# Mutational analysis of an antibody Fv against an NfeD-like domain

The target was an NfeD-like C-terminal domain-containing protein from Lactobacillaceae, possibly represented by a single domain: MQGDYLDQRLIGRQFTISATDLSVGATFYGILYHLNATQDLRVGDVVEVIHADQHGLTVRVVTAD

The starting antibody Fv had these variable domains: VH: EVQLVESGGGLVQPGGSLRLSCAASGFDFDSVRMHWVRQAPGKGLEWVASIYPGSGITYYADSVKGRFTISADTSKNTAYLQMNSLRAEDTAVYYCARTVYDPETGGENTYWGQGTLVTVSS VL: DIQMTQSPSSLSASVGDRVTITCRASQSVRNDLAWYQQKPGKAPKLLIYSASKLQSGVPSRFSGSRSGTDFTLTISSLQPEDFATYYCQQQHKSPYTFGEGTKVEIK

Binder residues are marked HC (heavy chain) or LC (light chain), unmarked residues belong to the target, and numbering is sequential along each chain. All structures and binding effects were computed, and none was tested experimentally.

In the starting model, HC CDR1 and CDR2 met helical Gln8 and Arg9 and the strand from Ile11 to Arg13, while HC Arg33 and HC Tyr52 engaged Glu48. HC CDR3 covered Ile50, His51 and Thr58. Arg60 formed salt bridges with HC Glu108 and LC Asp32, and the light chain continued along Val61 to Thr63. Each candidate was made from, and compared with, the best design so far, termed the incumbent.

## HC Ser55Arg

Taken on its own, HC Ser55Arg was predicted to disfavor binding strongly. The serine had rested against Arg9 and hydrogen-bonded to the Ile11 backbone. The candidate could not be placed reliably, but a long cation would plausibly lose that bond and repel Arg9.

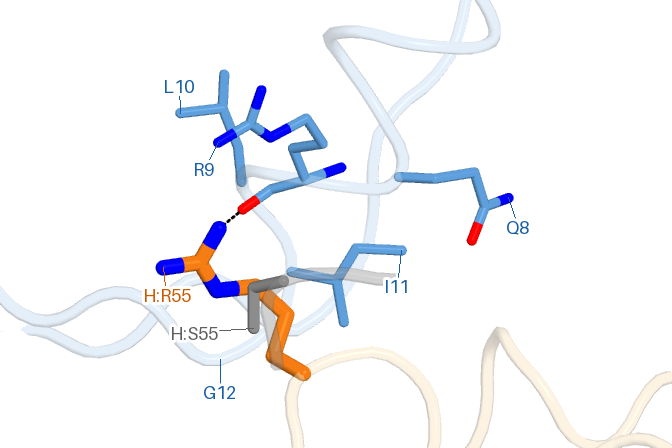
HC Ser55Arg is shown with the old side chain in gray, the new one in orange and target residues Gln8 to Gly12 in blue. These views use one predicted model apiece and draw its polar contacts as dashes; a bond that most other predictions lack is treated as absent in the text.

## HC Pro103Thr

Against the incumbent, the predicted outcome for HC Pro103Thr was essentially a draw. Threonine lay against His51 as proline had, suggesting that this contact did not require the ring. Proline was retained.

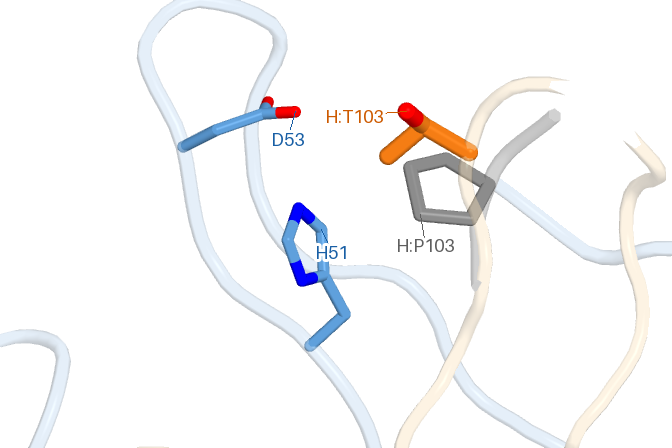
HC Pro103Thr is shown beside target His51 and Asp53.

## HC Tyr52Asn/Tyr101His

The modeling pointed to a large loss in affinity for HC Tyr52Asn/Tyr101His. HC Tyr52 had covered Ile11 and Gly12 and hydrogen-bonded to Glu48, while HC Tyr101 had lain across Ile50, His51 and Thr58. No dependable pose emerged. Smaller, more polar residues probably filled these surfaces poorly, although their effects could not be separated.

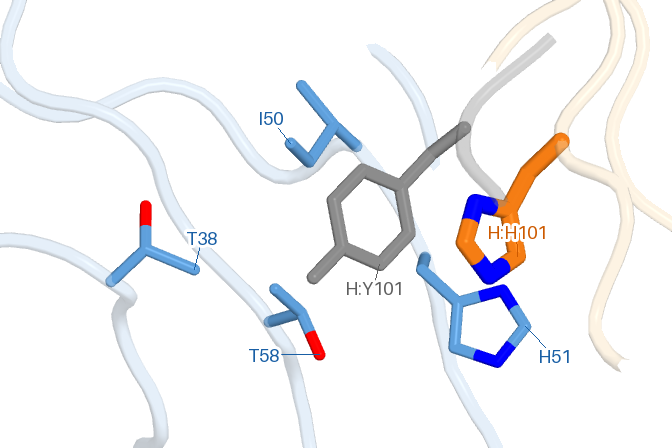
HC Tyr101His is superimposed on the earlier design's pose, near target Ile50, His51 and Thr58.

## HC Gly54Asp/LC His92Val

Predicted binding under HC Gly54Asp/LC His92Val was severely impaired. The glycine had only grazed Gln8 and Arg9, whereas the histidine had contacted Val62 and hydrogen-bonded to the Thr63 backbone. Aspartate may have crowded the helix, and a valine side chain cannot form hydrogen bonds, but the pose was uncertain and neither mutation could be singled out.

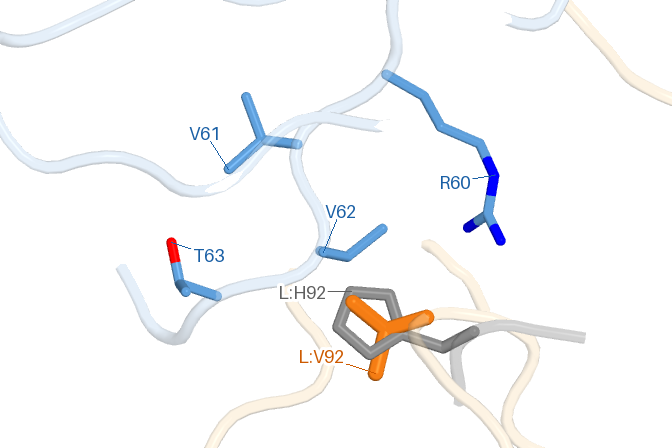
LC His92Val is shown beside target Arg60 to Thr63.

## HC Gly54Asn

By itself, HC Gly54Asn appeared in the modeling to weaken binding greatly. Glycine's marginal contact with Gln8 and Arg9 hardly explained this, and the candidate had no reliable placement. The position may lack room for a side chain or need a backbone conformation that favors glycine, either of which would also fit the preceding aspartate result.

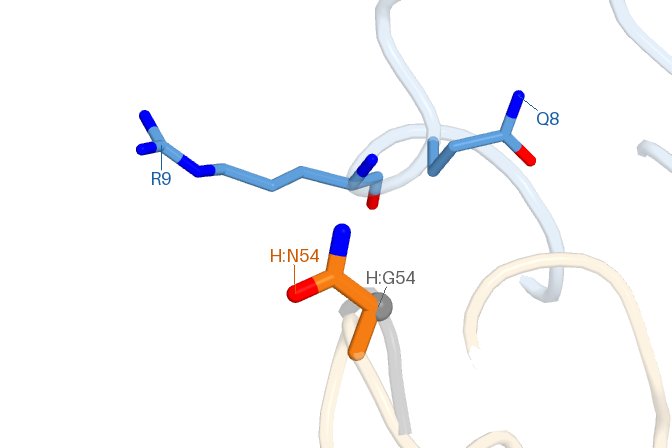
HC Gly54Asn is shown beside target Gln8 and Arg9.

## LC His92Met

Relative to the incumbent, the computed outcome for LC His92Met was a large gain, and this candidate replaced the starting design. Histidine's hydrogen bond to the Thr63 backbone disappeared, but methionine packed against both Val62 and Thr63, and its backbone hydrogen-bonded to Arg60. Nearby, LC Asp32 exchanged its salt bridge with Arg60 for a packing contact. A flexible, nonpolar side chain probably followed this stretch of the target more closely than an imidazole ring could.

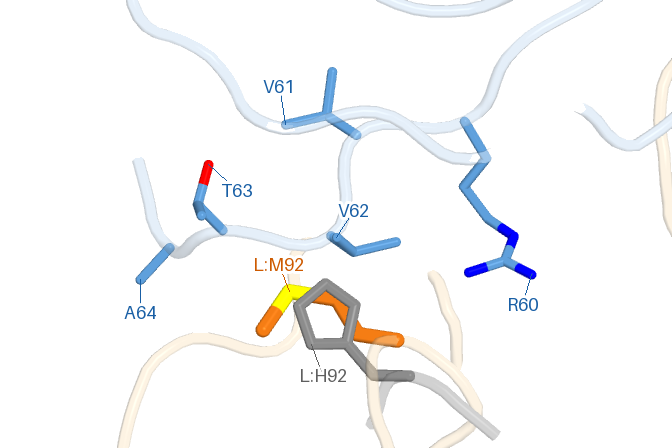
LC His92Met is shown alongside target Arg60 to Ala64.

## HC Gly106Arg

The prediction for HC Gly106Arg was a probable loss in affinity, leaving the incumbent in place. Glycine had brushed Thr38, whereas arginine hydrogen-bonded to the Ala37 backbone. The added bond did not explain the loss, though it may not have repaid the cost of ordering and desolvating a long, charged side chain.

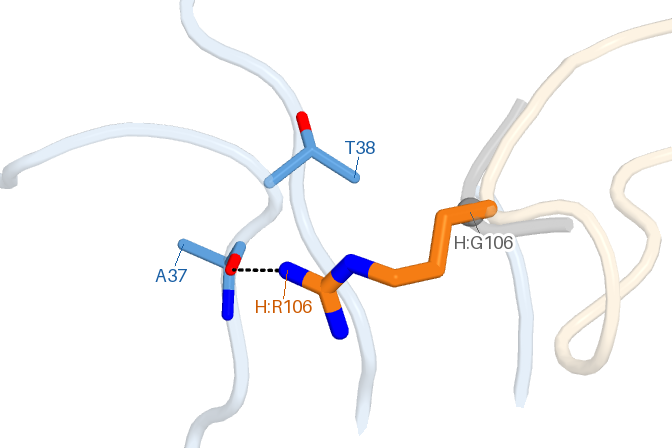
HC Gly106Arg is shown near target Ala37 and Thr38.

## HC Glu108Trp

Modeled binding under HC Glu108Trp was greatly reduced. Tryptophan kept the contact with Ile50 and leaned against Arg60, but could not reproduce glutamate's salt bridge to it. LC Asp32 regained its own bridge to Arg60, apparently without compensating, which suggested that a negative charge was particularly useful at HC position 108.

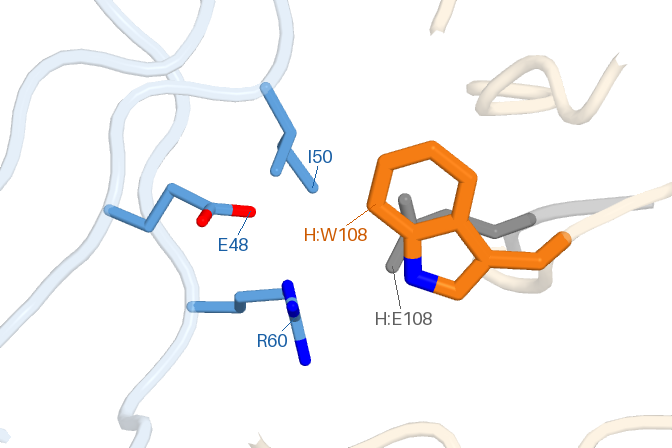
HC Glu108Trp is shown with target Glu48, Ile50 and Arg60.

## LC Lys93Gly

In isolation, LC Lys93Gly was predicted to disfavor binding. Lysine had scarcely reached Val62, and glycine made only glancing contact with Arg60, so the contacts offered little explanation. Glycine may have loosened the loop that presented LC Met92.

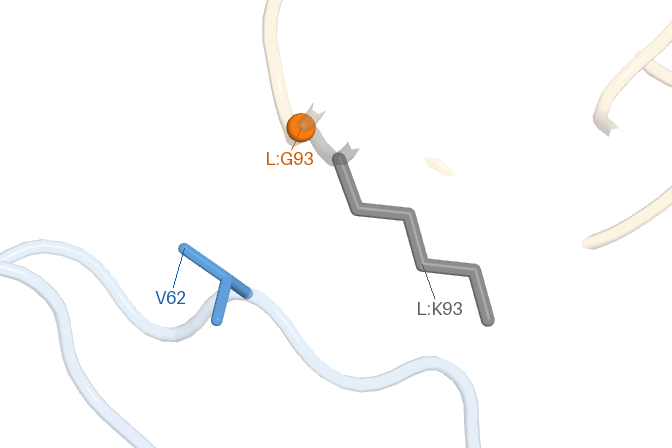
LC Lys93Gly is shown near target Val62.

## HC Gly106Arg/LC Asp32Glu

With the incumbent as the reference, the predicted outcome for HC Gly106Arg/LC Asp32Glu was a gain, and both mutations were carried forward with LC Met92. The arginine only skimmed Ala37 and Thr38, much as glycine had skimmed Thr38, and glutamate packed against Arg60 as aspartate had.

Because HC Gly106Arg alone had been unfavorable in the same background, the benefit probably came from LC Asp32Glu, either independently or in concert with the arginine. Glutamate's longer reach may have suited Arg60, although the contacts revealed no clear cause.

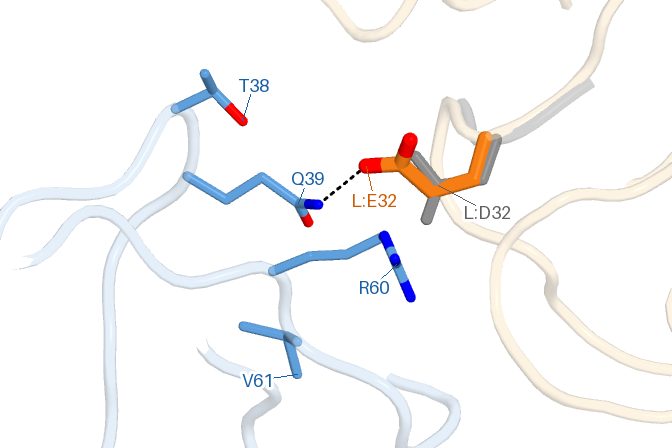
LC Asp32Glu is shown with target Thr38, Gln39, Arg60 and Val61.

## HC Tyr101Gln

For HC Tyr101Gln, the calculations indicated a steep fall in affinity. Tyrosine had spanned Ile50, His51 and Thr58, and no trustworthy pose was obtained with glutamine. A broad aromatic face seemed to be needed here, consistent with the earlier candidate containing the smaller histidine.

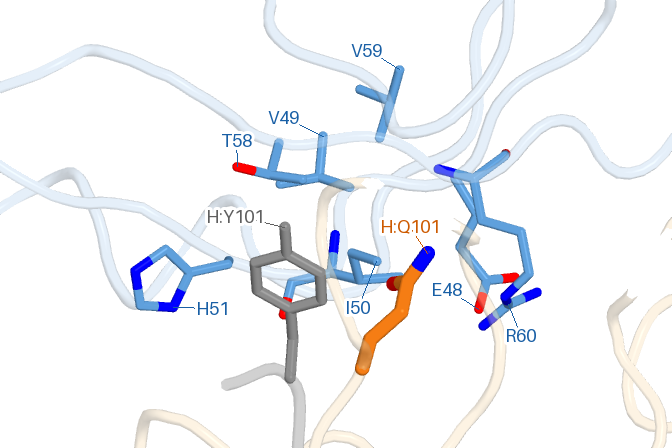
HC Tyr101Gln is superimposed on the earlier design's pose, near target Glu48 to His51 and Thr58 to Arg60.

## LC Met92Gly

Binding under LC Met92Gly was expected to be much weaker. Glycine preserved the backbone hydrogen bond to Arg60 but gave up the packing against Val62 and Thr63. Although LC Lys93 now contacted Val62, LC Ser28 lost Ala64, and LC Arg30 lost both its Asp65 contact and its bond to the Thr63 backbone. The methionine side chain thus appeared to support the neighboring loop's contacts as well as its own.

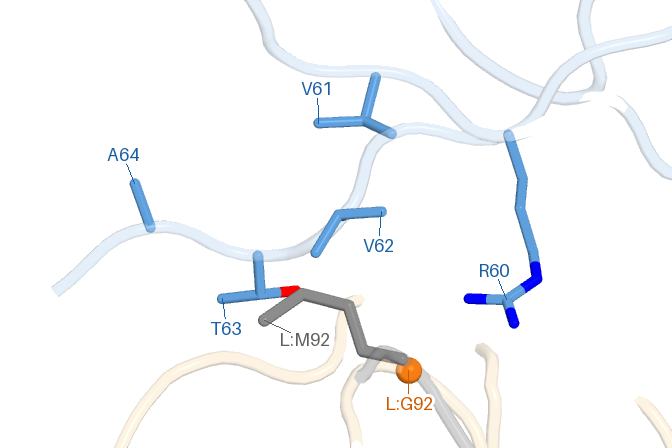
LC Met92Gly is shown beside target Arg60 to Ala64.

## HC Tyr52Met

Considered alone, HC Tyr52Met was predicted to be highly unfavorable for binding. Methionine still touched Glu48, but lacked tyrosine's hydrogen bond to it and no longer covered Ile11 and Gly12. The HC Asp28 bond to Gln8 and the LC Arg30 packing against Gln39 also disappeared. Hydrophobicity alone seemed insufficient where tyrosine supplied both a flat ring and a hydroxyl.

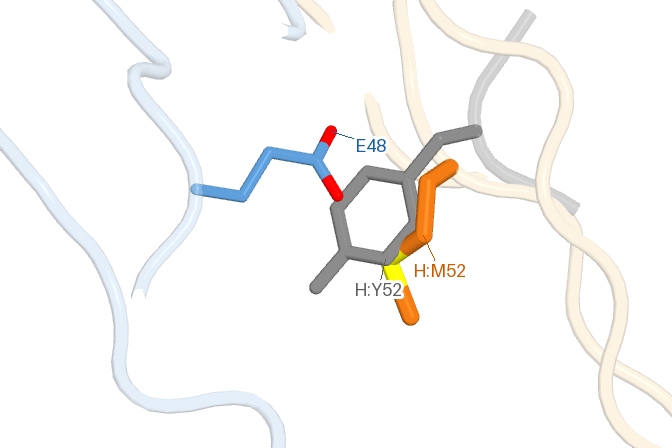
HC Tyr52Met is shown near target Glu48, with the old binder superimposed on the new pose.

## LC Met92Tyr

Compared with the incumbent, the computed outcome for LC Met92Tyr was a large loss. Methionine had fitted against Val62 and Thr63, whereas the tyrosine candidate could not be positioned with confidence. As with the original histidine, a rigid ring may have adapted poorly to this surface.

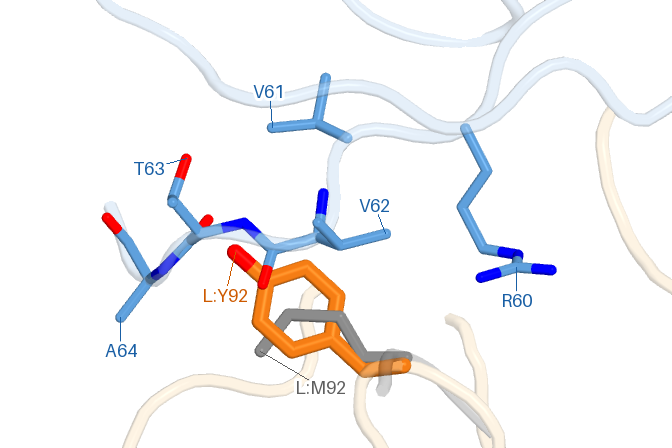
LC Met92Tyr is superimposed on the earlier design's pose, beside target Arg60 to Ala64.

## HC Glu108Gln/LC Met92Tyr

The modeling suggested a sharp drop in affinity for HC Glu108Gln/LC Met92Tyr. Glutamine remained against Ile50 but lost the salt bridge to Arg60, while tyrosine here retained methionine's contacts. The HC Arg33 bridge to Glu48, the LC Ser28 contact with Ala64 and the LC Arg30 bond to Thr63 were also lost. Since LC Met92Tyr had been very unfavorable alone, the cost of removing the charge could not be isolated.

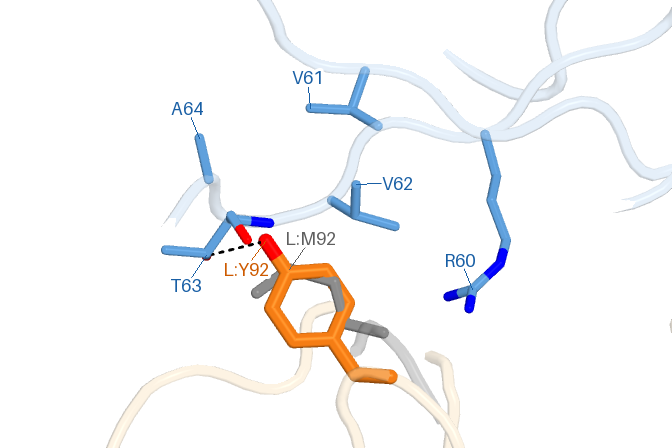
LC Met92Tyr, from the double mutant, is shown beside target Arg60 to Ala64.

## The final design and the preferences of the site

The best design was HC Gly106Arg/LC Asp32Glu/LC His92Met: VH: EVQLVESGGGLVQPGGSLRLSCAASGFDFDSVRMHWVRQAPGKGLEWVASIYPGSGITYYADSVKGRFTISADTSKNTAYLQMNSLRAEDTAVYYCARTVYDPETRGENTYWGQGTLVTVSS VL: DIQMTQSPSSLSASVGDRVTITCRASQSVRNELAWYQQKPGKAPKLLIYSASKLQSGVPSRFSGSRSGTDFTLTISSLQPEDFATYYCQQQMKSPYTFGEGTKVEIK

It was predicted to bind far better than the starting Fv, with a confidently modeled interface.

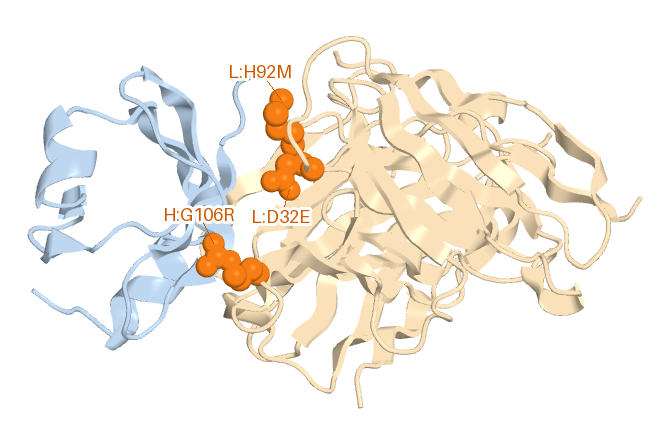
The whole final complex is shown with the target in pale blue, the binder in pale orange and the side chains that differ from the start as orange spheres.

On the heavy chain, the predictions favored HC Tyr52 over Ile11, Gly12 and Glu48, and HC Tyr101 over Ile50, His51 and Thr58. Beside the helix they favored small residues, HC Gly54 and the hydrogen-bonding HC Ser55. Arg60 was best served by acidic neighbors, HC Glu108 for a salt bridge and LC Glu32 for packing, although the latter was examined only alongside HC Arg106. At Val62 and Thr63, the preferred partner was the flexible, nonpolar LC Met92.

HC Arg33 and HC Tyr59 added polar contacts with Glu48, and LC Arg30 with Gln39, Asp45 and Thr63, but these positions were never varied. HC position 103 tolerated threonine. The predictions argued against replacing HC Tyr52 or HC Tyr101 with smaller residues, enlarging HC positions 54 or 55, trading the HC Glu108 charge for bulk, placing a ring at LC position 92, or introducing glycine at LC positions 92 or 93.